Scientist: The target is a PemK-like, MazF-like toxin of a type II toxin-antitoxin system, from an unclassified Sarcina.

Target sequence: MLTIEQGDIIKIDRGKVPFLVVSSDYFNTSGMLVVCPIVPSADEDALHVRIRGQRTEGVVLCEDIVSFSARKRGCTSIDRIQTGELLEIIYRIQSIFDFFPHAK

Starting minibinder sequence: HISRKEFSKILYFPIINRMLKDMKKVLSPKDFKKFKKMLEKIKKKIKSGDKSYAKDLSKVIRKFGEVIQ

Colleague: All structures and effects on binding here are computational predictions, not measurements.

Scientist: What happens in the first round, with L11Q/R18N/F64I in the binder?

Colleague: It ranks worse than the starting design. Originally, binder L11 rests against target L47 and S95, and F64 grazes target L87 and Y91. Binder R18 lies along target Y91, Q94 and D98, with a hydrogen bond to the Q94 backbone and a salt bridge to D98. The variant cannot be placed reliably on the target, so its contacts are unknown and no single change can be blamed.

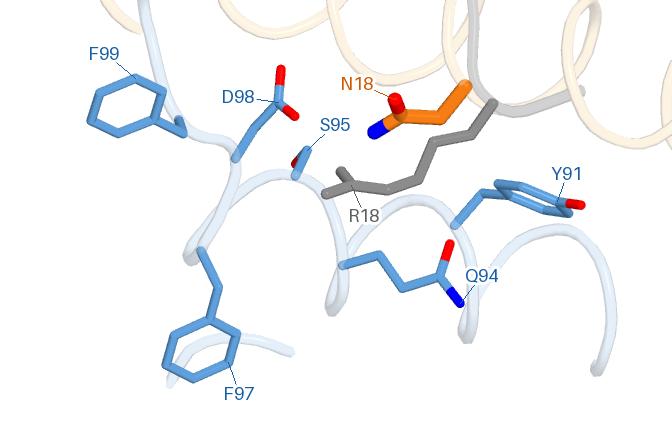
R18N beside target Y91, Q94 and D98, with the old side chain in gray, the new one in orange and target residues in blue. The close-ups each come from a single predicted structure, whose polar contacts are dashed; the description keeps to bonds found in a majority of the models.

Scientist: And S8N, in the binder's first helix?

Colleague: That comes out ahead in the prediction and becomes the parent sequence, the design that further changes build on. Serine's hydrogen bond to the backbone of target A46 gives way to asparagine resting against that residue, while binder R4 loses its close fit with target D45. These contacts don't clearly explain the gain.

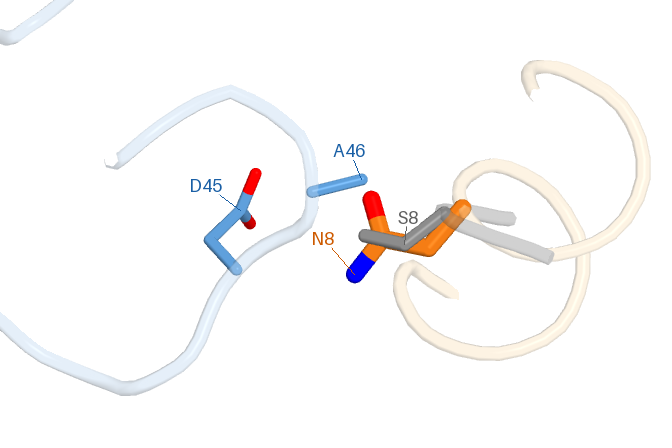
S8N near target D45 and A46.

Scientist: What does R18H do on that parent?

Colleague: It is expected to be a much weaker binder, so R18 stays. Arginine lies against target Y91 and Q94 and pairs with the negative charge of D98. Histidine, shorter and mostly uncharged, keeps only Y91. Losing the Q94 and D98 contacts is a likely cause in this setting.

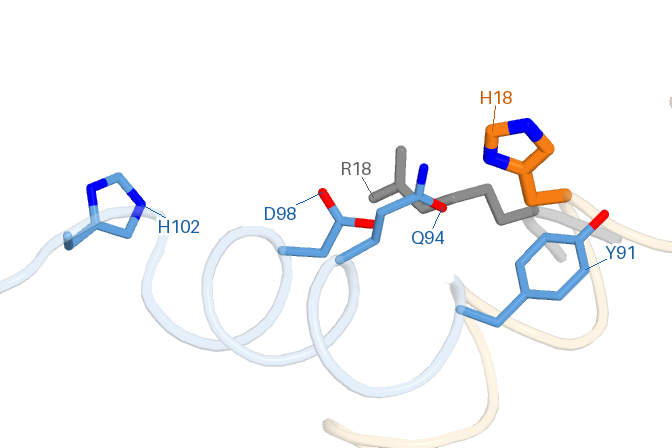
R18H with target Y91, Q94, D98 and H102.

Scientist: How about I15L, also in the first helix?

Colleague: Leucine ranks worse, and isoleucine is kept. Both sit against target Y91 and R92. Elsewhere, binder F64 picks up target Y91 while binder N8 loses target A46. The two side chains are the same size but branch differently, so shape may matter here.

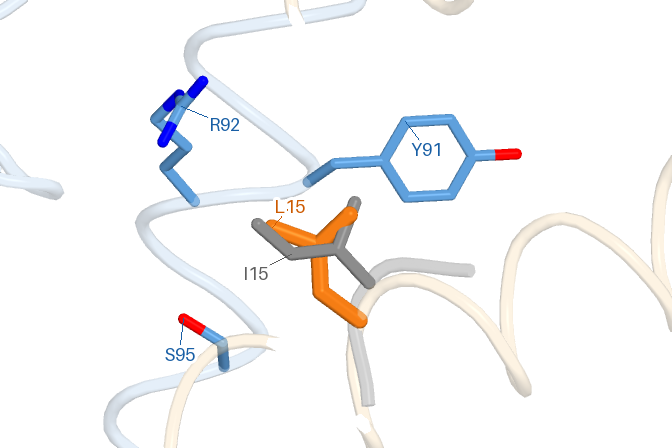
I15L beside target Y91, R92 and S95.

Scientist: Next is I15V/R18K/K21R.

Colleague: This is a far poorer predicted binder, and it is dropped. In the parent sequence, I15 and R18 both lean on target Y91, while binder K21 has no lasting partner. The modelled arrangement of the variant is too uncertain to say what replaces those contacts.

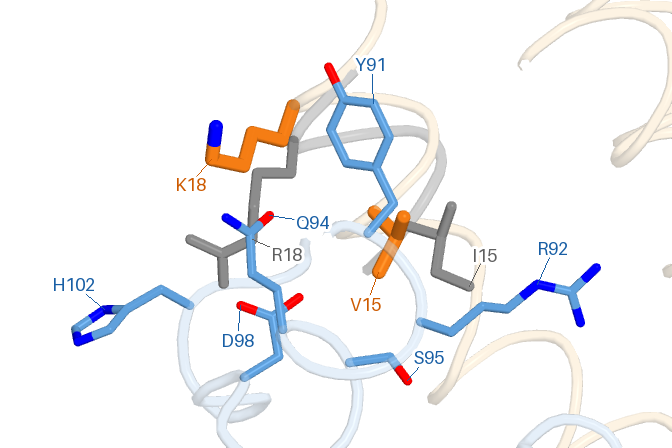
R18K and I15V near target Y91, R92, Q94 and D98.

Scientist: What about R18K by itself?

Colleague: It is expected to hurt, so the parent stands. Lysine keeps target Y91 but loses Q94 and the D98 salt bridge, although binder F64 gains contact with Y91. Positive charge alone seems insufficient to reproduce what arginine's broad, flat tip does here.

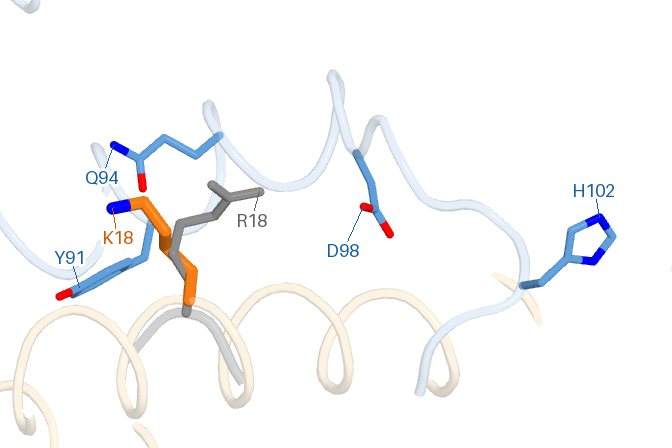
R18K with target Y91, Q94, D98 and H102.

Scientist: And I15V/M19A/K43I?

Colleague: The trio comes out far behind in the prediction and is set aside. Binder V15 still meets target Y91 and R92, and A19 meets Y91 as methionine did. Position 43, in the second helix, stays clear of the target. Binder N8, Y12 and P14 even add contacts with target A46, R92 and S95 respectively, so the contacts leave the drop unexplained.

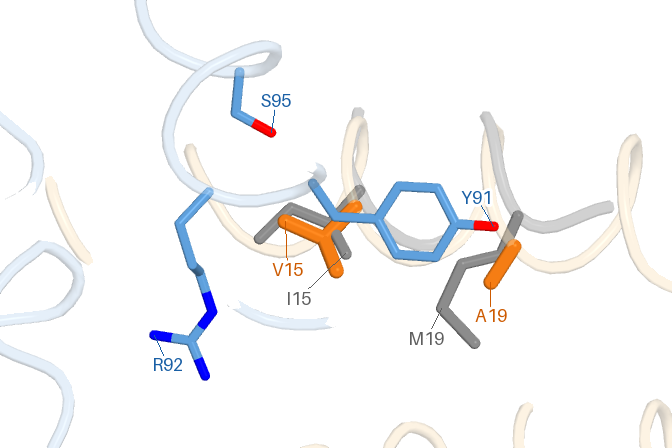
I15V and M19A beside target Y91, R92 and S95.

Scientist: What comes of P14N?

Colleague: The prediction ranks it better, and it joins S8N in the parent sequence. Proline only brushes target S95 and D98, whereas asparagine hydrogen-bonds to D98 and rests against target F100. Its amide plausibly suits this acidic spot, and removing a proline may also ease strain in the first helix.

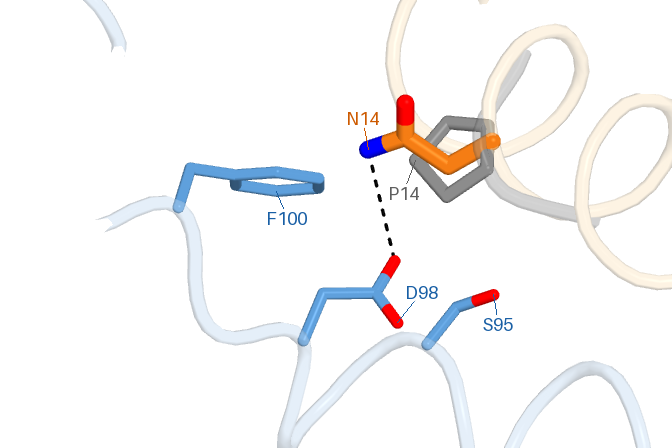
P14N with target S95, D98 and F100.

Scientist: Then L11Q/R18L/I61M?

Colleague: That ranks far worse, and none of it is kept. Binder Q11 hydrogen-bonds to target S95 but gives up L47. Binder L18 lies against target Y91, Q94 and S95 but cannot form the D98 salt bridge. In the third helix, M61 keeps target E88 and trades L87 for Y91. Binder N14 also loses target F100, and I15 loses Y91. The lost nonpolar and charged contacts could both contribute.

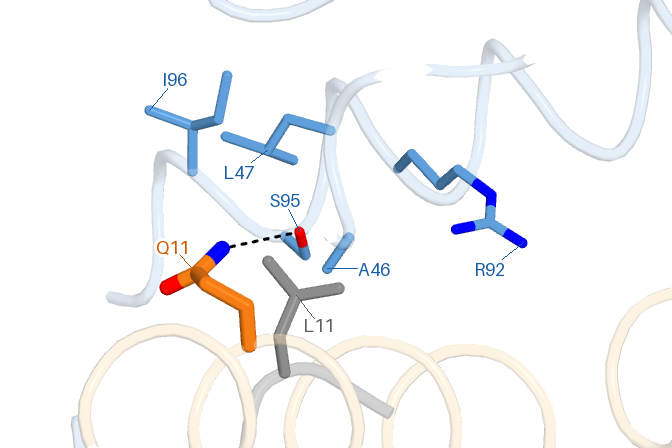
L11Q among target A46, L47, R92, S95 and I96.

Scientist: How does R18H fare now that N14 is present?

Colleague: It comes out behind in the prediction, leaving arginine in place. This time histidine holds both target Y91 and Q94, but the D98 salt bridge is gone and binder N14 loses target F100. Again, nothing appears to replace arginine's link to D98.

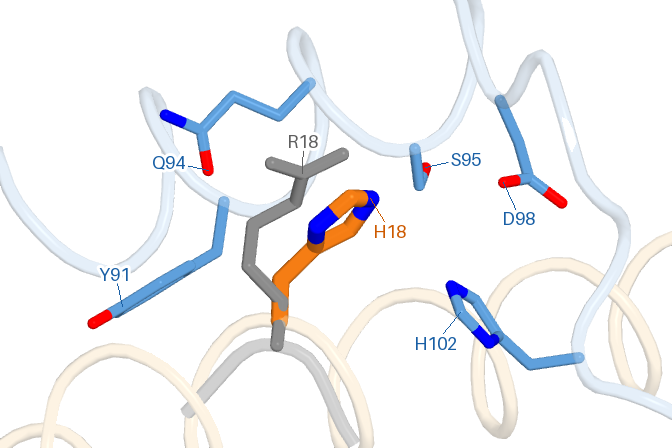
R18H near target Y91, Q94, S95 and D98.

Scientist: What about K36M, in the binder's second helix?

Colleague: It is a poorer predicted binder and is discarded. Neither lysine nor methionine has a consistent partner on the target, so the contacts offer no explanation.

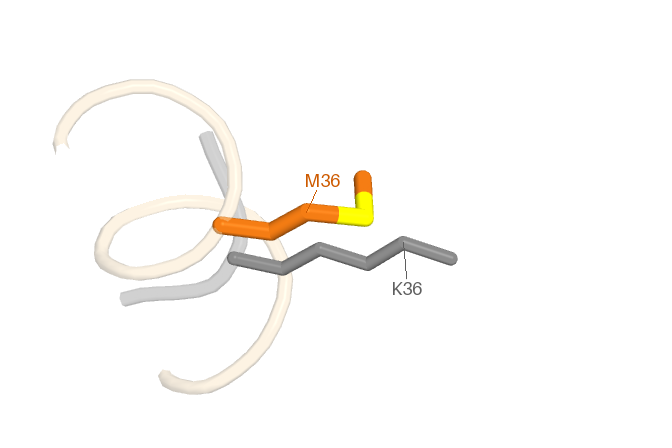
K36M, with no target residue close enough to be drawn.

Scientist: And R4H/N14S/R18N together?

Colleague: They are expected to hurt, so the parent is unchanged. Binder H4 hydrogen-bonds to target D45 where arginine made a salt bridge. Binder S14 keeps the hydrogen bond to target D98 and touches S95 instead of F100. Binder N18 retains Y91 but loses Q94 and D98. The reduced reach at 18 may matter, though this round cannot separate the changes.

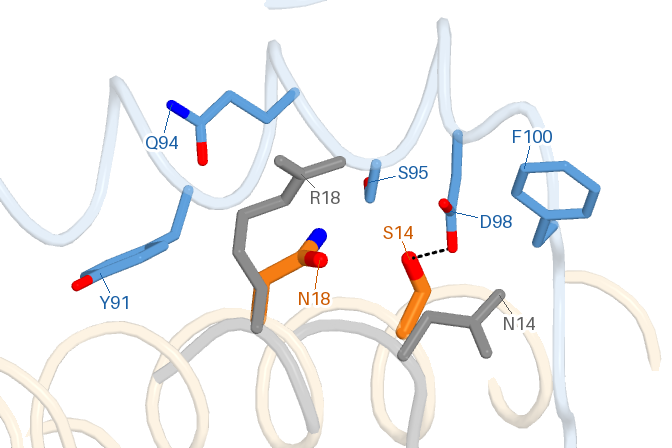
R18N and N14S with target Y91, Q94, S95, D98 and F100.

Scientist: What does I15V/R18H/M19A give?

Colleague: It is expected to be a much stronger binder, and it becomes the parent sequence. Binder H18 now nestles against target Y91, Q94, S95 and D98, with hydrogen bonds to Q94 and D98 replacing the salt bridge. Binder V15 keeps target Y91 and R92 and adds a hydrogen bond from its own backbone to S95, while A19 still meets Y91. Binder N14 moves from target F100 to P101 and the H102 backbone, and binder I61 gains Y91.

Scientist: How does that square with the earlier rounds?

Colleague: R18H alone ranks worse on both earlier parents, and I15V/M19A ranks far worse alongside K43I, with P14 and R18 still present. Perhaps smaller residues at 15 and 19 let the helix settle where the short histidine can reach its partners. That is an inference, and the credit belongs to the combination.

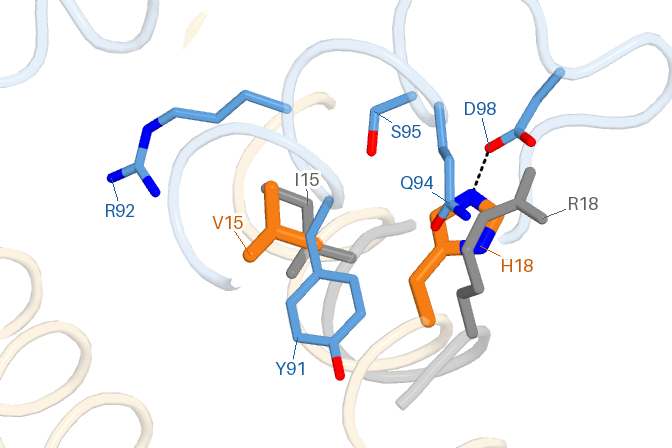
R18H and I15V with target Y91, R92, Q94, S95 and D98.

Scientist: From there, what about L11A/N14E/V15Y?

Colleague: It falls far behind in the prediction and is not adopted. Binder L11 fits against target A46, L47 and S95, but alanine only skims A46 and S95. Binder E14 keeps the backbone hydrogen bonds to target H102 and A103, yet brings a negative charge close to D98. Bulky Y15 reaches target E88 but loses the backbone bond to S95. Lost packing, repulsion and crowding are all plausible causes, despite several new contacts.

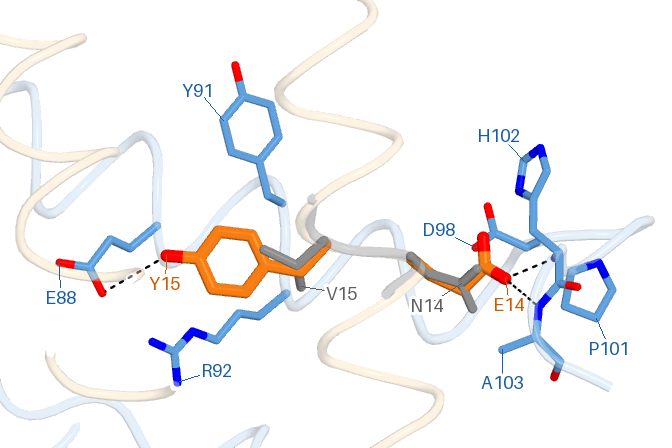
N14E and V15Y among target E88, Y91, R92, D98, P101, H102 and A103.

Scientist: What does reversing a charge with R4E do?

Colleague: It ranks about the same, and R4 stays. The salt bridge to target D45 disappears, and glutamate finds no regular partner. Binder Y12 gains a hydrogen bond to target R92, while a few contacts with target A46 and S95 slip. The salt bridge seems dispensable in this parent.

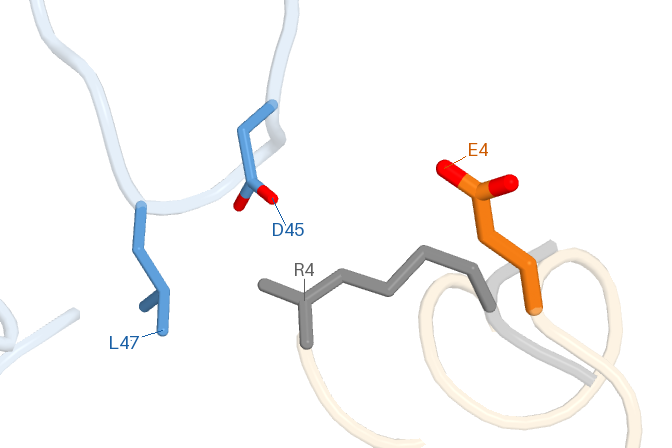
R4E near target D45 and L47.

Scientist: And Q69H, at the binder's C-terminus?

Colleague: Predicted binding is essentially unchanged, so glutamine remains. Either residue makes only glancing contact with target T83, which suggests this end contributes little.

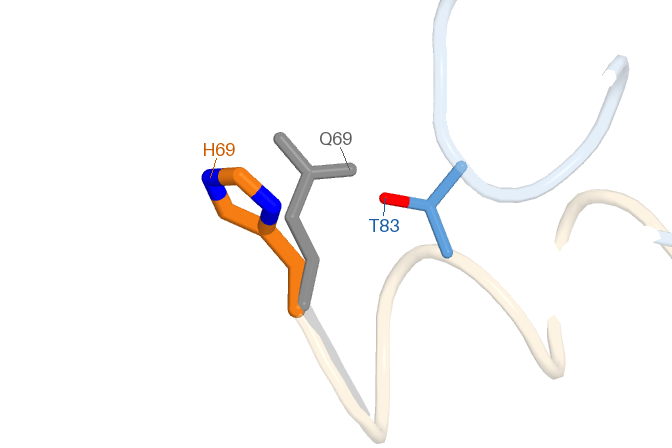
Q69H beside target T83.

Scientist: How about Y12L, in the first helix?

Colleague: It comes out roughly level in the prediction, and the parent keeps tyrosine. Leucine rests against target A46 just as tyrosine does, so the ring and hydroxyl appear unnecessary for that contact.

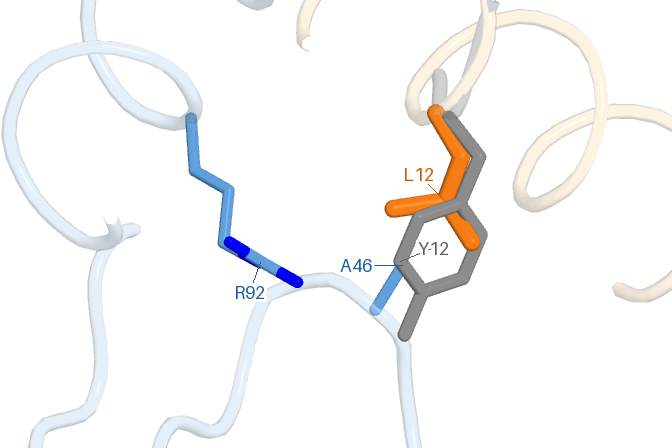
Y12L with target A46 and R92.

Scientist: And L11K, next door?

Colleague: That is expected to hurt badly, so leucine stays. Its snug contact with target A46, L47 and S95 shrinks to lysine brushing L47 and S95. Binder N14 also loses target P101, and H18 fits less closely against D98. A charged side chain probably suits this largely nonpolar patch poorly.

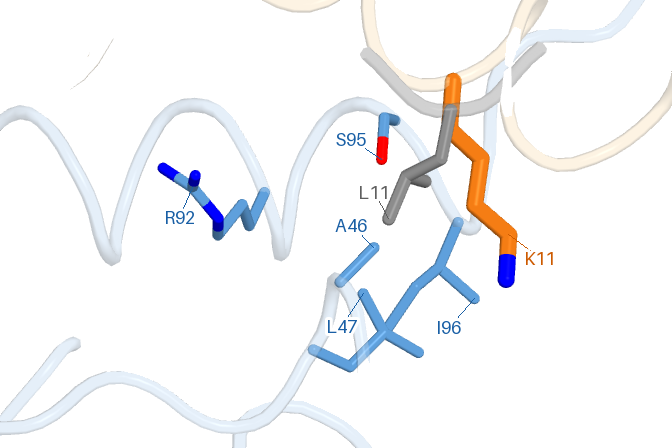
L11K among target A46, L47, R92, S95 and I96.

Scientist: Which design is the best overall?

Colleague: The one carrying S8N/P14N/I15V/R18H/M19A. It ranks far better than the start, and its interface is predicted with confidence.

Final sequence: HISRKEFNKILYFNVINHALKDMKKVLSPKDFKKFKKMLEKIKKKIKSGDKSYAKDLSKVIRKFGEVIQ

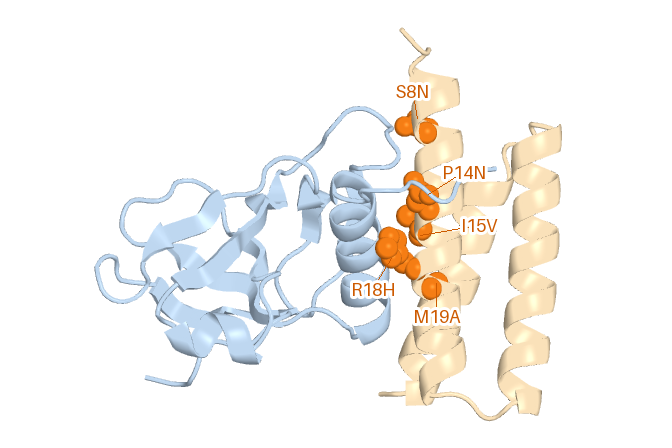
The whole final complex, with the target in pale blue, the binder in pale orange and side chains that differ from the start as orange spheres.

Scientist: So what does this target want from a binder?

Colleague: The predictions favor a first helix fitted closely against the target's stretch from Y91 to A103. At binder position 11 they favor leucine, facing target A46, L47 and S95. At 14 they favor asparagine, a neutral hydrogen-bonding residue near the target's C-terminal loop, and asparagine is also preferred to serine at 8. Position 18 does best when it engages target Y91, Q94 and D98 together. Arginine serves with I15 and M19, while the best combination is histidine with the smaller V15 and A19.

Binder D22 hydrogen-bonds to target Y91. In the third helix, I61 and F64 cover target L87, S58 hydrogen-bonds to E88, and R62 forms salt bridges with E85 and E88. These contacts suggest nonpolar and positive side chains in the matching spots, though none of these positions is changed alone.

The predictions argue against lysine at 11 and against replacing R18 with lysine or histidine in isolation. Less certainly, since they come from combined changes, they disfavor alanine or glutamine at 11, an acid at 14 and a bulky ring at 15. Positions 4, 12 and 69 tolerate the substitutions tried, while 15, 18 and 19 are best judged as a group.